The target is an acetyltransferase from Mesorhizobium.

Target sequence: MIARIGHLYNIICRFYWSVRVRLQLRIRRVPLPKGFVVLGPLGLSARGRIRIGENVTIVNSSRFNRAGINHPTQLVAGQGATLTIGNNTGISGAAIFCSESISIGNNVLIGANCNIYDTDFHPVDFMRRREGMPCKTAPIVIEDDVWLGAGVTVLKGVMIGARTVIAAGSVVTSDIPPDCLAAGVPCKVIRFLAPTHVASIE

Starting binder sequence: MKIYSATLAPLGDEPRLWLRLVRDGDNFSAKLDGKPTHDVSVDGDKLRFRDQDGKAYVGEFDENDKITTLTSDGKTRKALYSTVYR

Computed backbone of the complex, before any changes:
């Protein structure tokens, strides 16, 4: 009885948020992608452009992902900014704050509670911060087949090369090449996942 | 603003190279295997830059605005993967 009631409640909640999130996309003039799966509430602010590819899955609640989602996924594109999310990408409770440009590729896995910010939010200089002066931004690119572990932070101006794995809890402050495992604060290459000398046997 | 990413094929025993190019109007910057370069310029369909050791490179763009080759010391690497963003 109790397990069956909980299952039904989950089905009803999935349907409700699926409908509500699609309405959010329409109101904010975000094109509705094909095969879009959304599980739970979505934070959406589209003053700029947001484009979501086909077969994207967004999980927004710990009810749907036991990896410990601490908040709904936030997709924020400021005035003049462009946020793109490629096909077959999965996102779990990430905060994606785009003030200039964030490009997330195809087949990317973004683990629970990742933070992807192309802006410093505030100036590094304390006097400029006191005065509310503008801060620096720089574009972020996360290439195809990247896996960001849980709690990864990606900062402004970073490119993460294709097929790379970023270990949970890392803070990525500089470019990470493709085909590697990287970790740490600041994030550094640990090892390459494919030999850099054997790409071609001819 | 355009951001290019290209993975260039090995040359014999030399490993693959990863090229990142940022083009913002007339402002260009490039990194090769994550390391900064200098003297970065684009003229027509040709990209030119030097690595930290002063070695000169010439890249080419195709009709889809993707980097297709990178030439140094008279030897050309073809792009295994090439993408342009924005």
């Amino acid at each position: 009885m109790i397990a069956r009631i909980g299952h039904l409640y989950n089905i009803i909640c999935r349907f409700y948020w699926s409908v509500r999130v699609r309405l959010q996309l329409r109101i904010r003039r975000v094109p509705l992608p094909k095969g879009f799966v959304v599980l739970g509430p979505l934070g959406l602010s589209a003053r700029g452009r947001i484009r979501i590819g086909e077969n994207v899955t967004i999980v927004n609640s710990s009810r749907f992902n036991r990896a410990g989602i601490n908040h709904p996924t936030q997709l924020v594109a400021g005035q003049g900014a462009t946020l793109t999310i490629g096909n077959n990408t999965g996102i779990s409770g990430a905060a994606i704050f785009c003030s200039e440009s964030i490009s997330i590729g195809n087949n990317v896995l973004i683990g629970a509670n990742c933070n992807i910010y192309d802006t410093d939010f505030h100036p590094v200089d304390f006097m400029r911060r006191r005065e509310g002066m503008p801060c620096k931004t720089a574009p972020i690119v996360i290439e195809d087949d990247v896996w960001l572990g849980a709690g990864v932070t990606v900062l402004k101006g970073v490119m993460i090369g294709a097929r790379t794995v970023i270990a949970a809890g890392s803070v990525v402050t500089s470019d990470i090449p493709p085909d590697c495992l990287a970790a740490g604060v600041p994030c550094k290459v640990i090892r390459f996942l494919a030999p850099t000398h054997v790409a071609s046997i001819e | 603003m355009k951001i290019y990413s290209a993975t260039l094929a090995p040359l014999g025993d030399e490993p693959r190279l990863w090229l990142r190019l940022v083009r913002d109007g007339d402002n260009f910057s490039a990194k090769l295997d994550g390391k900064p370069t200098h003297d970065v310029s684009v003229d027509g369909d040709k990209l030119r830059f030097r690595d930290q050791d002063g070695k000169a490179y010439v890249g080419e763009f195709d009709e889809n605005d993707k980097i297709t080759t990178l030439t140094s010391d008279g030897k050309t690497r073809k792009a295994l993967y090439s993408t342009v963003y924005r």

Nothing here rests on measurement: every structure and outcome is a prediction.

## Candidate 1: Trp18 and Tyr81

Do tyrosine in place of the binder's Trp18 and aspartate in place of its Tyr81 improve predicted recognition of the target?

Result: No, predicted recognition worsens, and the starting design remains the reference, the design to beat. Trp18 originally lies against target Met159, Asp175, Ile176, Pro177 and Pro178, and Tyr81 against target Arg163. The candidate cannot be placed reliably on the target, so its contacts are unknown, and neither mutation can be blamed alone.

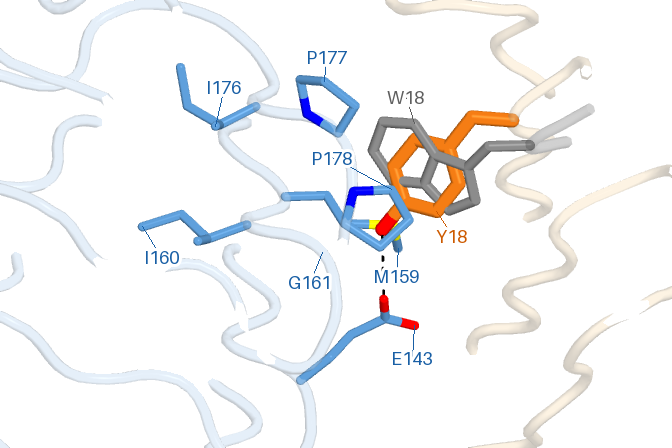
Tyrosine (orange) in place of Trp18 (gray), with target residues including Met159, Pro177 and Pro178 in blue. In every panel, a dashed line is a polar contact in that particular model; the text goes by what most predictions agree on, which may be fewer bonds.

## Candidate 2: Arg16

Where does leucine in place of Arg16 stand relative to the reference in predicted binding?

Result: Far behind. This binder loop arginine forms a salt bridge with target Asp179 and a backbone hydrogen bond with target Thr196, though it also sits near the target's positive Arg163. Leucine cannot form the bridge, which may explain the loss, but the model gives no dependable pose to check.

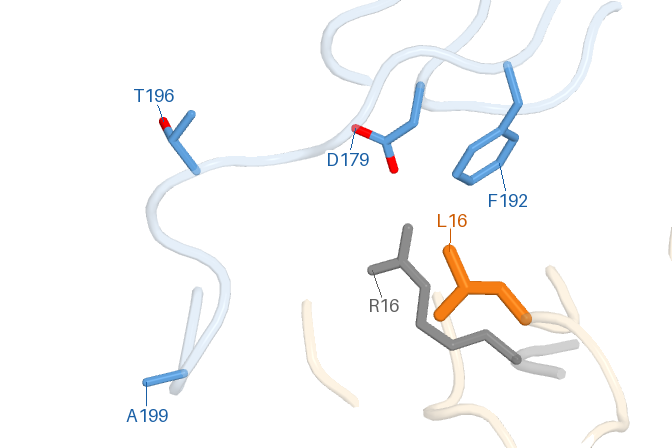
Leucine in place of Arg16, with target Asp179, Phe192, Thr196 and Ala199.

## Candidate 3: Tyr81

How does glutamate in place of Tyr81 look for binding?

Result: Promising: predicted binding improves, and this becomes the reference. Tyrosine only rests against target Arg163, whereas glutamate forms a salt bridge with it from the same strand position, the likely source of the gain. Binder Arg16 also gains a hydrogen bond to the backbone of target Pro178, while binder Pro10, Asp13 and Pro15 lose contacts with target Ala199, His197 and Thr196, respectively.

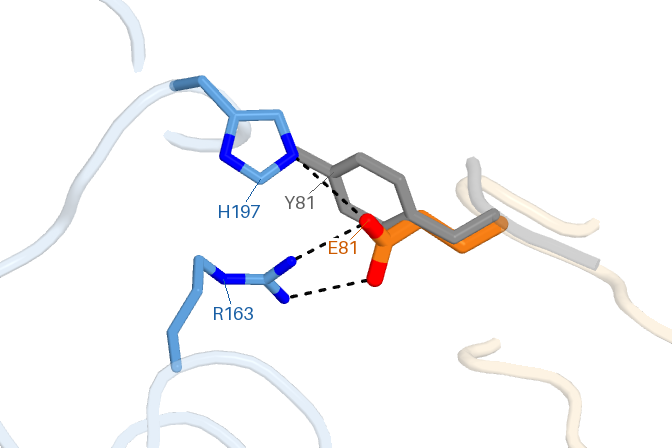
Glutamate in place of Tyr81, with target Arg163 and His197.

## Candidate 4: Arg20

What is lysine in place of Arg20 likely to do to binding?

Result: It is predicted to enhance it greatly, and Lys20 joins Glu81 in the reference. At this strand position, both residues form a salt bridge with target Asp175, hydrogen bond to the backbone of target Gly157 and touch target Met159. Lysine's smaller charged group may fit better, but the unchanged contacts do not explain so large a gain.

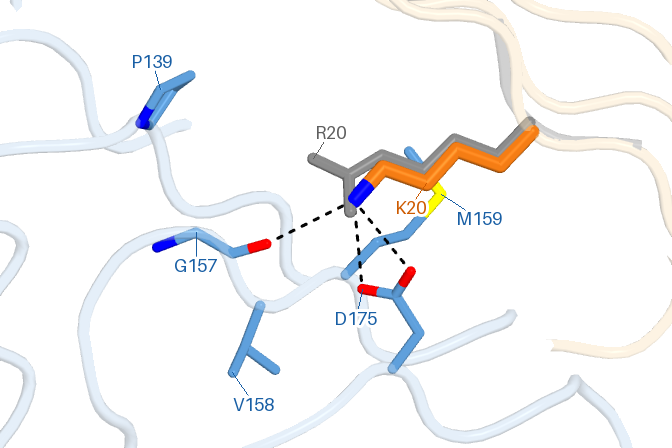
Lysine in place of Arg20, with target Gly157, Met159 and Asp175.

## Candidate 5: Ser5 and Tyr85

Would you expect alanine in place of Ser5, with arginine in place of Tyr85, to destabilise the complex?

Result: Yes, the complex is predicted to be less stable. Ala5 still touches target Met159 but loses serine's hydrogen bond to target Glu143. Arg85 keeps contact with target Val141 and loses Met159, while forming salt bridges with target Glu143 and Asp144 and a hydrogen bond to target Ser103. Binder Thr83 also gains a hydrogen bond to Glu143. The new polar contacts apparently fail to repay the losses, though each mutation's share is unknown.

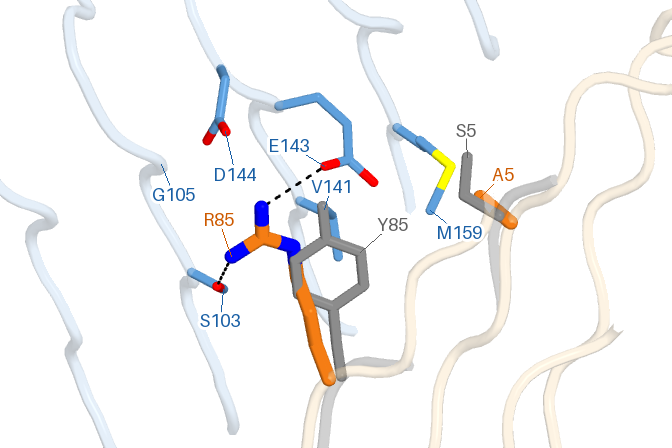
Arginine in place of Tyr85 and alanine in place of Ser5, with target Ser103, Val141, Glu143, Asp144 and Met159.

## Candidate 6: Arg16

Does glutamate in place of Arg16 confer improved recognition of the target?

Result: No, modelled recognition worsens. The salt bridge to target Asp179 and the hydrogen bond to target Pro178 disappear, and a negative charge now sits beside Asp179. Together with the leucine result, this suggests that pairing with Asp179 is worth more than relieving any repulsion from target Arg163.

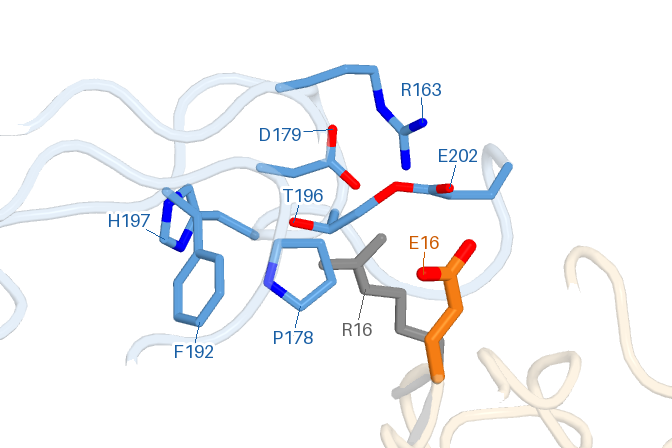
Glutamate in place of Arg16, with target Arg163, Pro178 and Asp179.

## Candidate 7: Ile3

Where does tyrosine in place of Ile3 stand against the reference?

Result: Far behind in predicted binding. From the binder's first strand, isoleucine touches target Pro139. Tyrosine reaches target Val141 and Met159 as well, but binder Tyr85 loses its own contact with Met159. The larger ring may crowd its neighbour, so touching more of the target need not mean fitting it better.

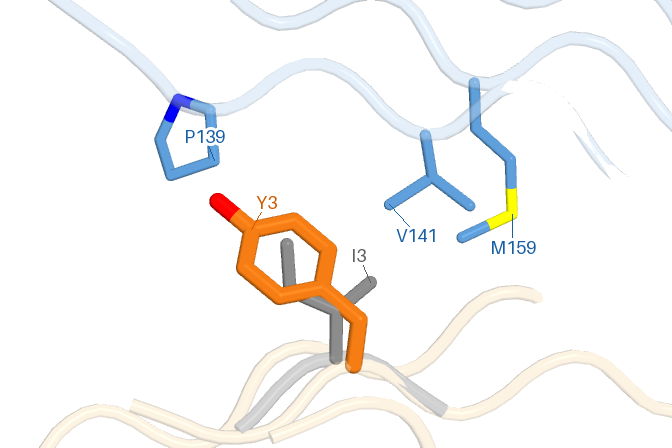
Tyrosine in place of Ile3, with target Pro139, Val141 and Met159.

## Candidate 8: Lys78 and Tyr85

How do alanine in place of Lys78 and leucine in place of Tyr85 look for binding?

Result: Poor; predicted binding deteriorates sharply. Neither residue at binder position 78 makes lasting contact with the target. Tyr85 lies across target Val141, Glu143 and Met159 and hydrogen bonds to Glu143, whereas leucine retains only Val141. Binder Arg16 and Thr83 pick up contacts with target Thr196 and Glu143, respectively. Position 85 is the likelier cause, although this pair alone cannot establish that.

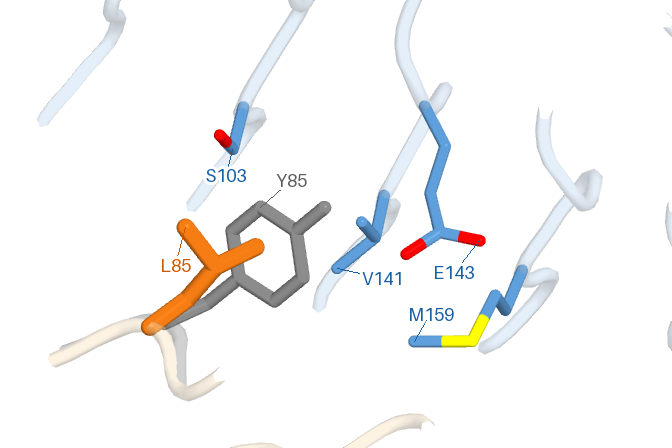
Leucine in place of Tyr85, with target Ser103, Val141, Glu143 and Met159.

## Candidate 9: Gln52

What is glutamate in place of Gln52 likely to do to binding?

Result: Likely nothing: the prediction is about the same, and the reference keeps Gln52. This binder loop position has no persistent target contact with either side chain, so the added charge presumably has little to act on.

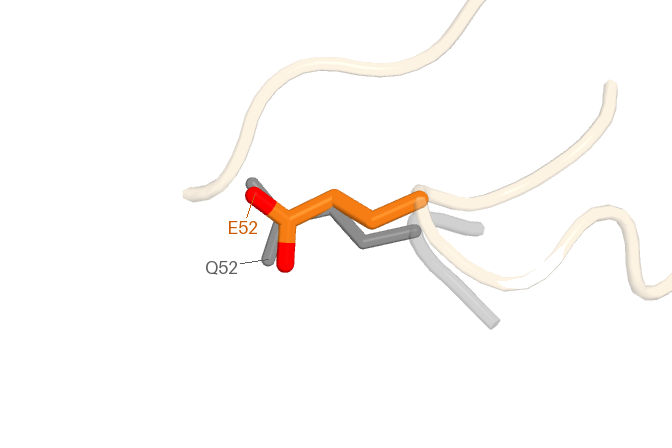
Glutamate in place of Gln52, with no target residue near enough to show.

## Candidate 10: Trp18

Would you expect phenylalanine in place of Trp18 to destabilise the complex?

Result: No, predicted stability stays about the same, and the reference keeps Trp18. Phenylalanine still covers target Met159, Ile176, Pro177 and Pro178, trading Asp175 for Gly161. Elsewhere in the binder, Thr7 gains contact with Pro178, Arg16 is no longer close to target Arg163, and Lys31 loses its salt bridge to Asp175. A nonpolar aromatic ring seems sufficient for this largely hydrophobic patch.

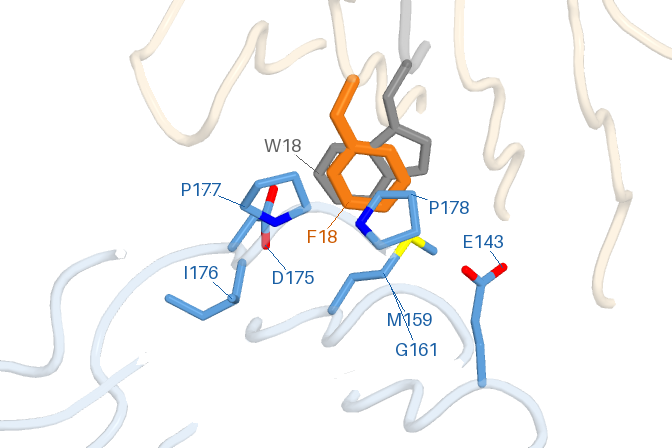
Phenylalanine in place of Trp18, with target Met159, Gly161 and Asp175 through Pro178.

## Candidate 11: Tyr85

Does leucine in place of Tyr85, on its own, improve recognition of the target?

Result: No, predicted recognition becomes much worse. Leucine again keeps target Val141 but loses Met159 and Glu143, and a new hydrogen bond from binder Thr83 to Glu143 does not compensate. This mutation is therefore enough for a large loss without any change at Lys78. Tyrosine probably suits the site because it combines a broad ring with a hydroxyl that can bond to a carboxylate.

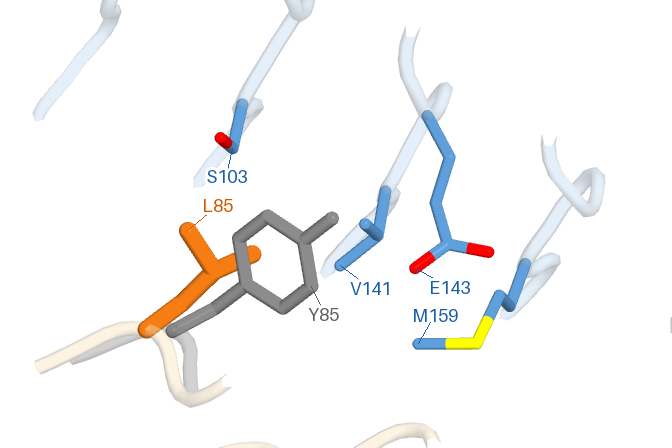
Leucine in place of Tyr85, with target Val141, Glu143 and Met159.

## Candidate 12: Gly34 and Thr83

Where does valine in place of Gly34, with alanine in place of Thr83, stand relative to the reference?

Result: Ahead in predicted binding, so both mutations enter the reference. Gly34, in a binder loop, has no stable target contact, while valine supplies a side chain that rests against target Asp175. Binder position 83 only grazes target Glu143, before and after. The added packing is a plausible explanation, but neither mutation is tested alone.

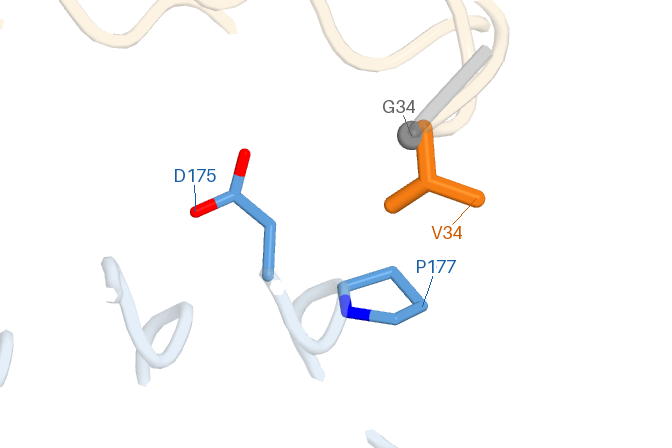
Valine in place of Gly34, with target Asp175 and Pro177.

## Candidate 13: Trp18 and Arg86

How do histidine in place of Trp18 and glycine in place of Arg86 look for binding?

Result: Poor; computed binding weakens. Of tryptophan's broad footprint, histidine keeps only target Pro178, while glycine removes a faint contact with target Ser101. Binder Val34 gains contact with target Pro177, but binder Arg16 and Tyr85 lose their packing against target Asp179 and Met159, respectively. The smaller, more polar ring is the likelier cause, though glycine may contribute.

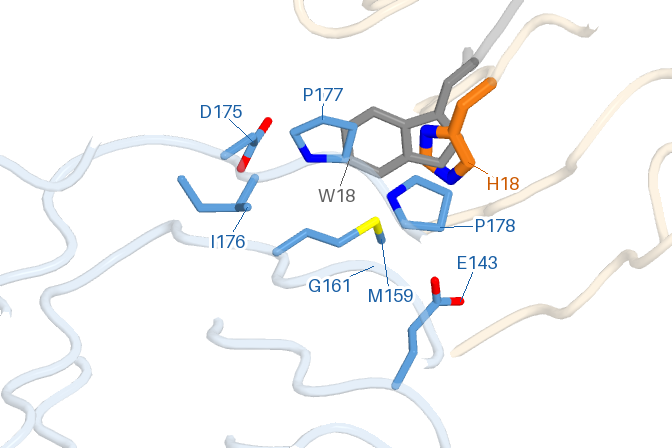
Histidine in place of Trp18, with target Met159 and Asp175 through Pro178.

## Candidate 14: Ile3 and Glu81

What are arginine in place of Ile3 and glutamine in place of Glu81 likely to do to binding?

Result: They are predicted to diminish it. Ile3 touches target Pro139 and Val141 in the current reference, and arginine keeps only Pro139. Neutral glutamine reduces the salt bridge with target Arg163 to a hydrogen bond, and binder Lys20 loses its bond to target Gly157. Poorer nonpolar packing, the missing charge pair or both could be responsible.

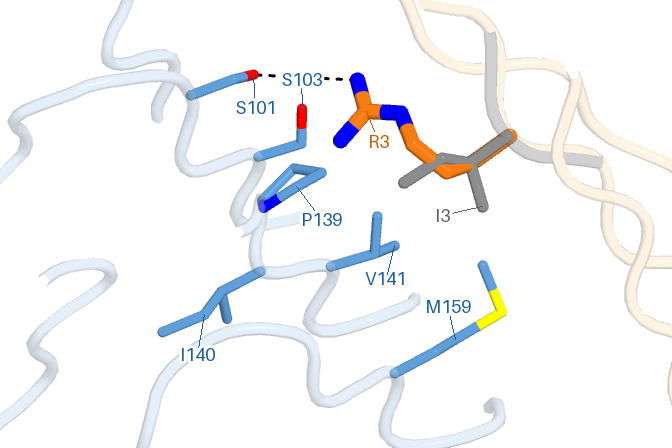
Arginine in place of Ile3, with target Pro139, Val141 and Met159.

## Candidate 15: Trp18

Would you expect aspartate in place of Trp18 to destabilise the complex?

Result: Yes, the predicted destabilisation is large. No trustworthy pose emerges, so the explanation rests on chemistry. A short, charged side chain is unlikely to cover target Met159, Ile176, Pro177 and Pro178 as tryptophan does, and it may repel target Asp175.

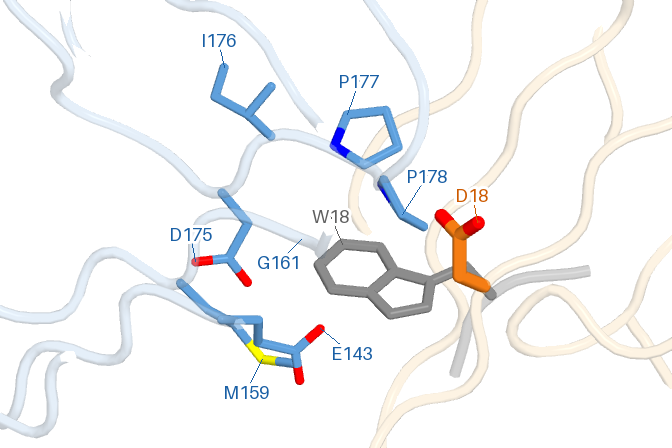
Aspartate in place of Trp18, with target Met159 and Asp175 through Pro178.

## Candidate 16: Met1 and Lys20

Do alanine in place of Met1 and arginine in place of Lys20 confer improved recognition?

Result: No, predicted recognition worsens. Met1, at the binder's tip, rests on target Pro139, whereas alanine only brushes it and target Glu100. Arg20 makes the same contacts as lysine, and binder Val34 gains target Pro177. The outcome agrees with the earlier preference for lysine, so the cost of shortening Met1 remains uncertain.

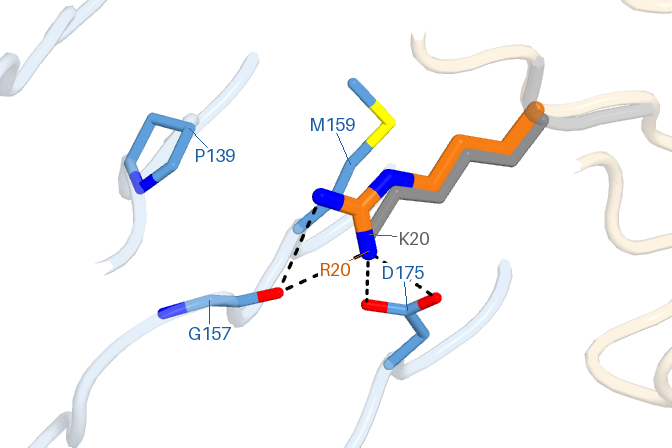
Arginine in place of Lys20, with target Pro139, Gly157, Met159 and Asp175.

## Candidate 17: Ile3 and Lys20

Where does methionine in place of Ile3, with tyrosine in place of Lys20, stand against the reference?

Result: Far behind in predicted binding. Methionine preserves isoleucine's contacts with target Pro139 and Val141. Tyrosine still lies against target Met159 and Asp175 but loses the salt bridge to Asp175 and the hydrogen bond to target Gly157. Binder Tyr85 also loses Met159, while Val34 gains target Pro177. Lysine's lost polar contacts probably matter most, though the mutations are not separated.

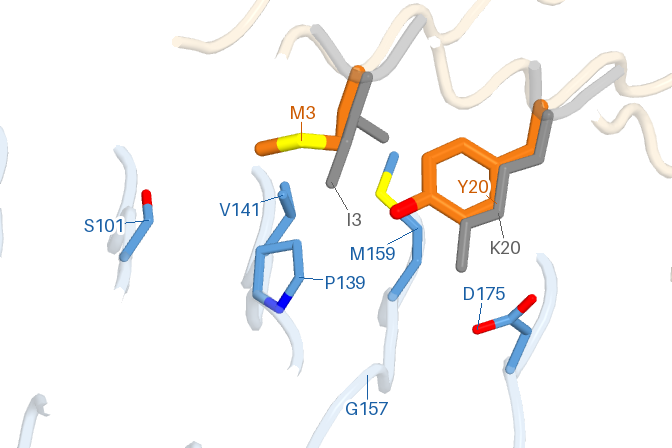
Tyrosine in place of Lys20 and methionine in place of Ile3, with target Pro139, Val141, Gly157, Met159 and Asp175.

## What the predictions favour

Candidate 12 is the best design overall, carrying Lys20, Val34, Glu81 and Ala83. Its predicted binding is far better than the starting design's, and its interface is modelled with confidence.

Final binder sequence: MKIYSATLAPLGDEPRLWLKLVRDGDNFSAKLDVKPTHDVSVDGDKLRFRDQDGKAYVGEFDENDKITTLTSDGKTRKALESAVYR

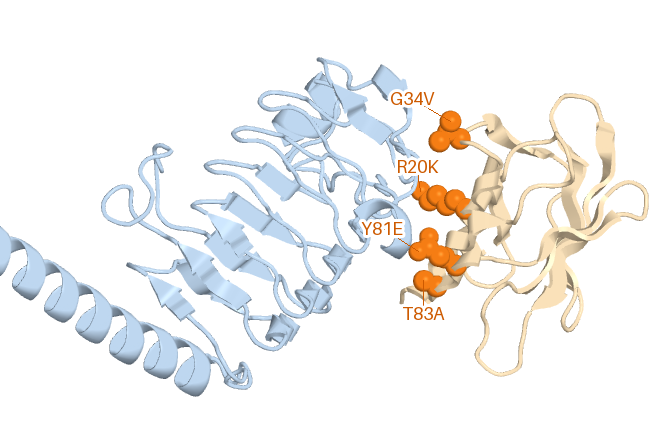
The final complex, with the target pale blue, the binder pale orange and side chains that differ from the start as orange spheres.

The predictions favour a binder that covers the nonpolar surface around target Met159. That calls for tryptophan or phenylalanine at binder position 18, facing target Ile176 through Pro178, and tyrosine at 85, spanning target Val141 and Met159 while bonding to Glu143. Isoleucine at 3 suits target Pro139 and Val141. Binder Met1, Ser5 and Val34 add contacts, though their individual worth is untested.

Around this centre, the predictions favour complementary charges: binder Arg16 for target Asp179, binder Glu81 for target Arg163, and lysine in preference to arginine at 20 for target Asp175, which also pairs with binder Lys31.

They disfavour aspartate at binder position 18, leucine or glutamate at 16, leucine at 85 and a bulky tyrosine at 3. Paired mutations also cast doubt on histidine or tyrosine at 18, arginine at 3 or 85, and removing the charge at 20 or 81.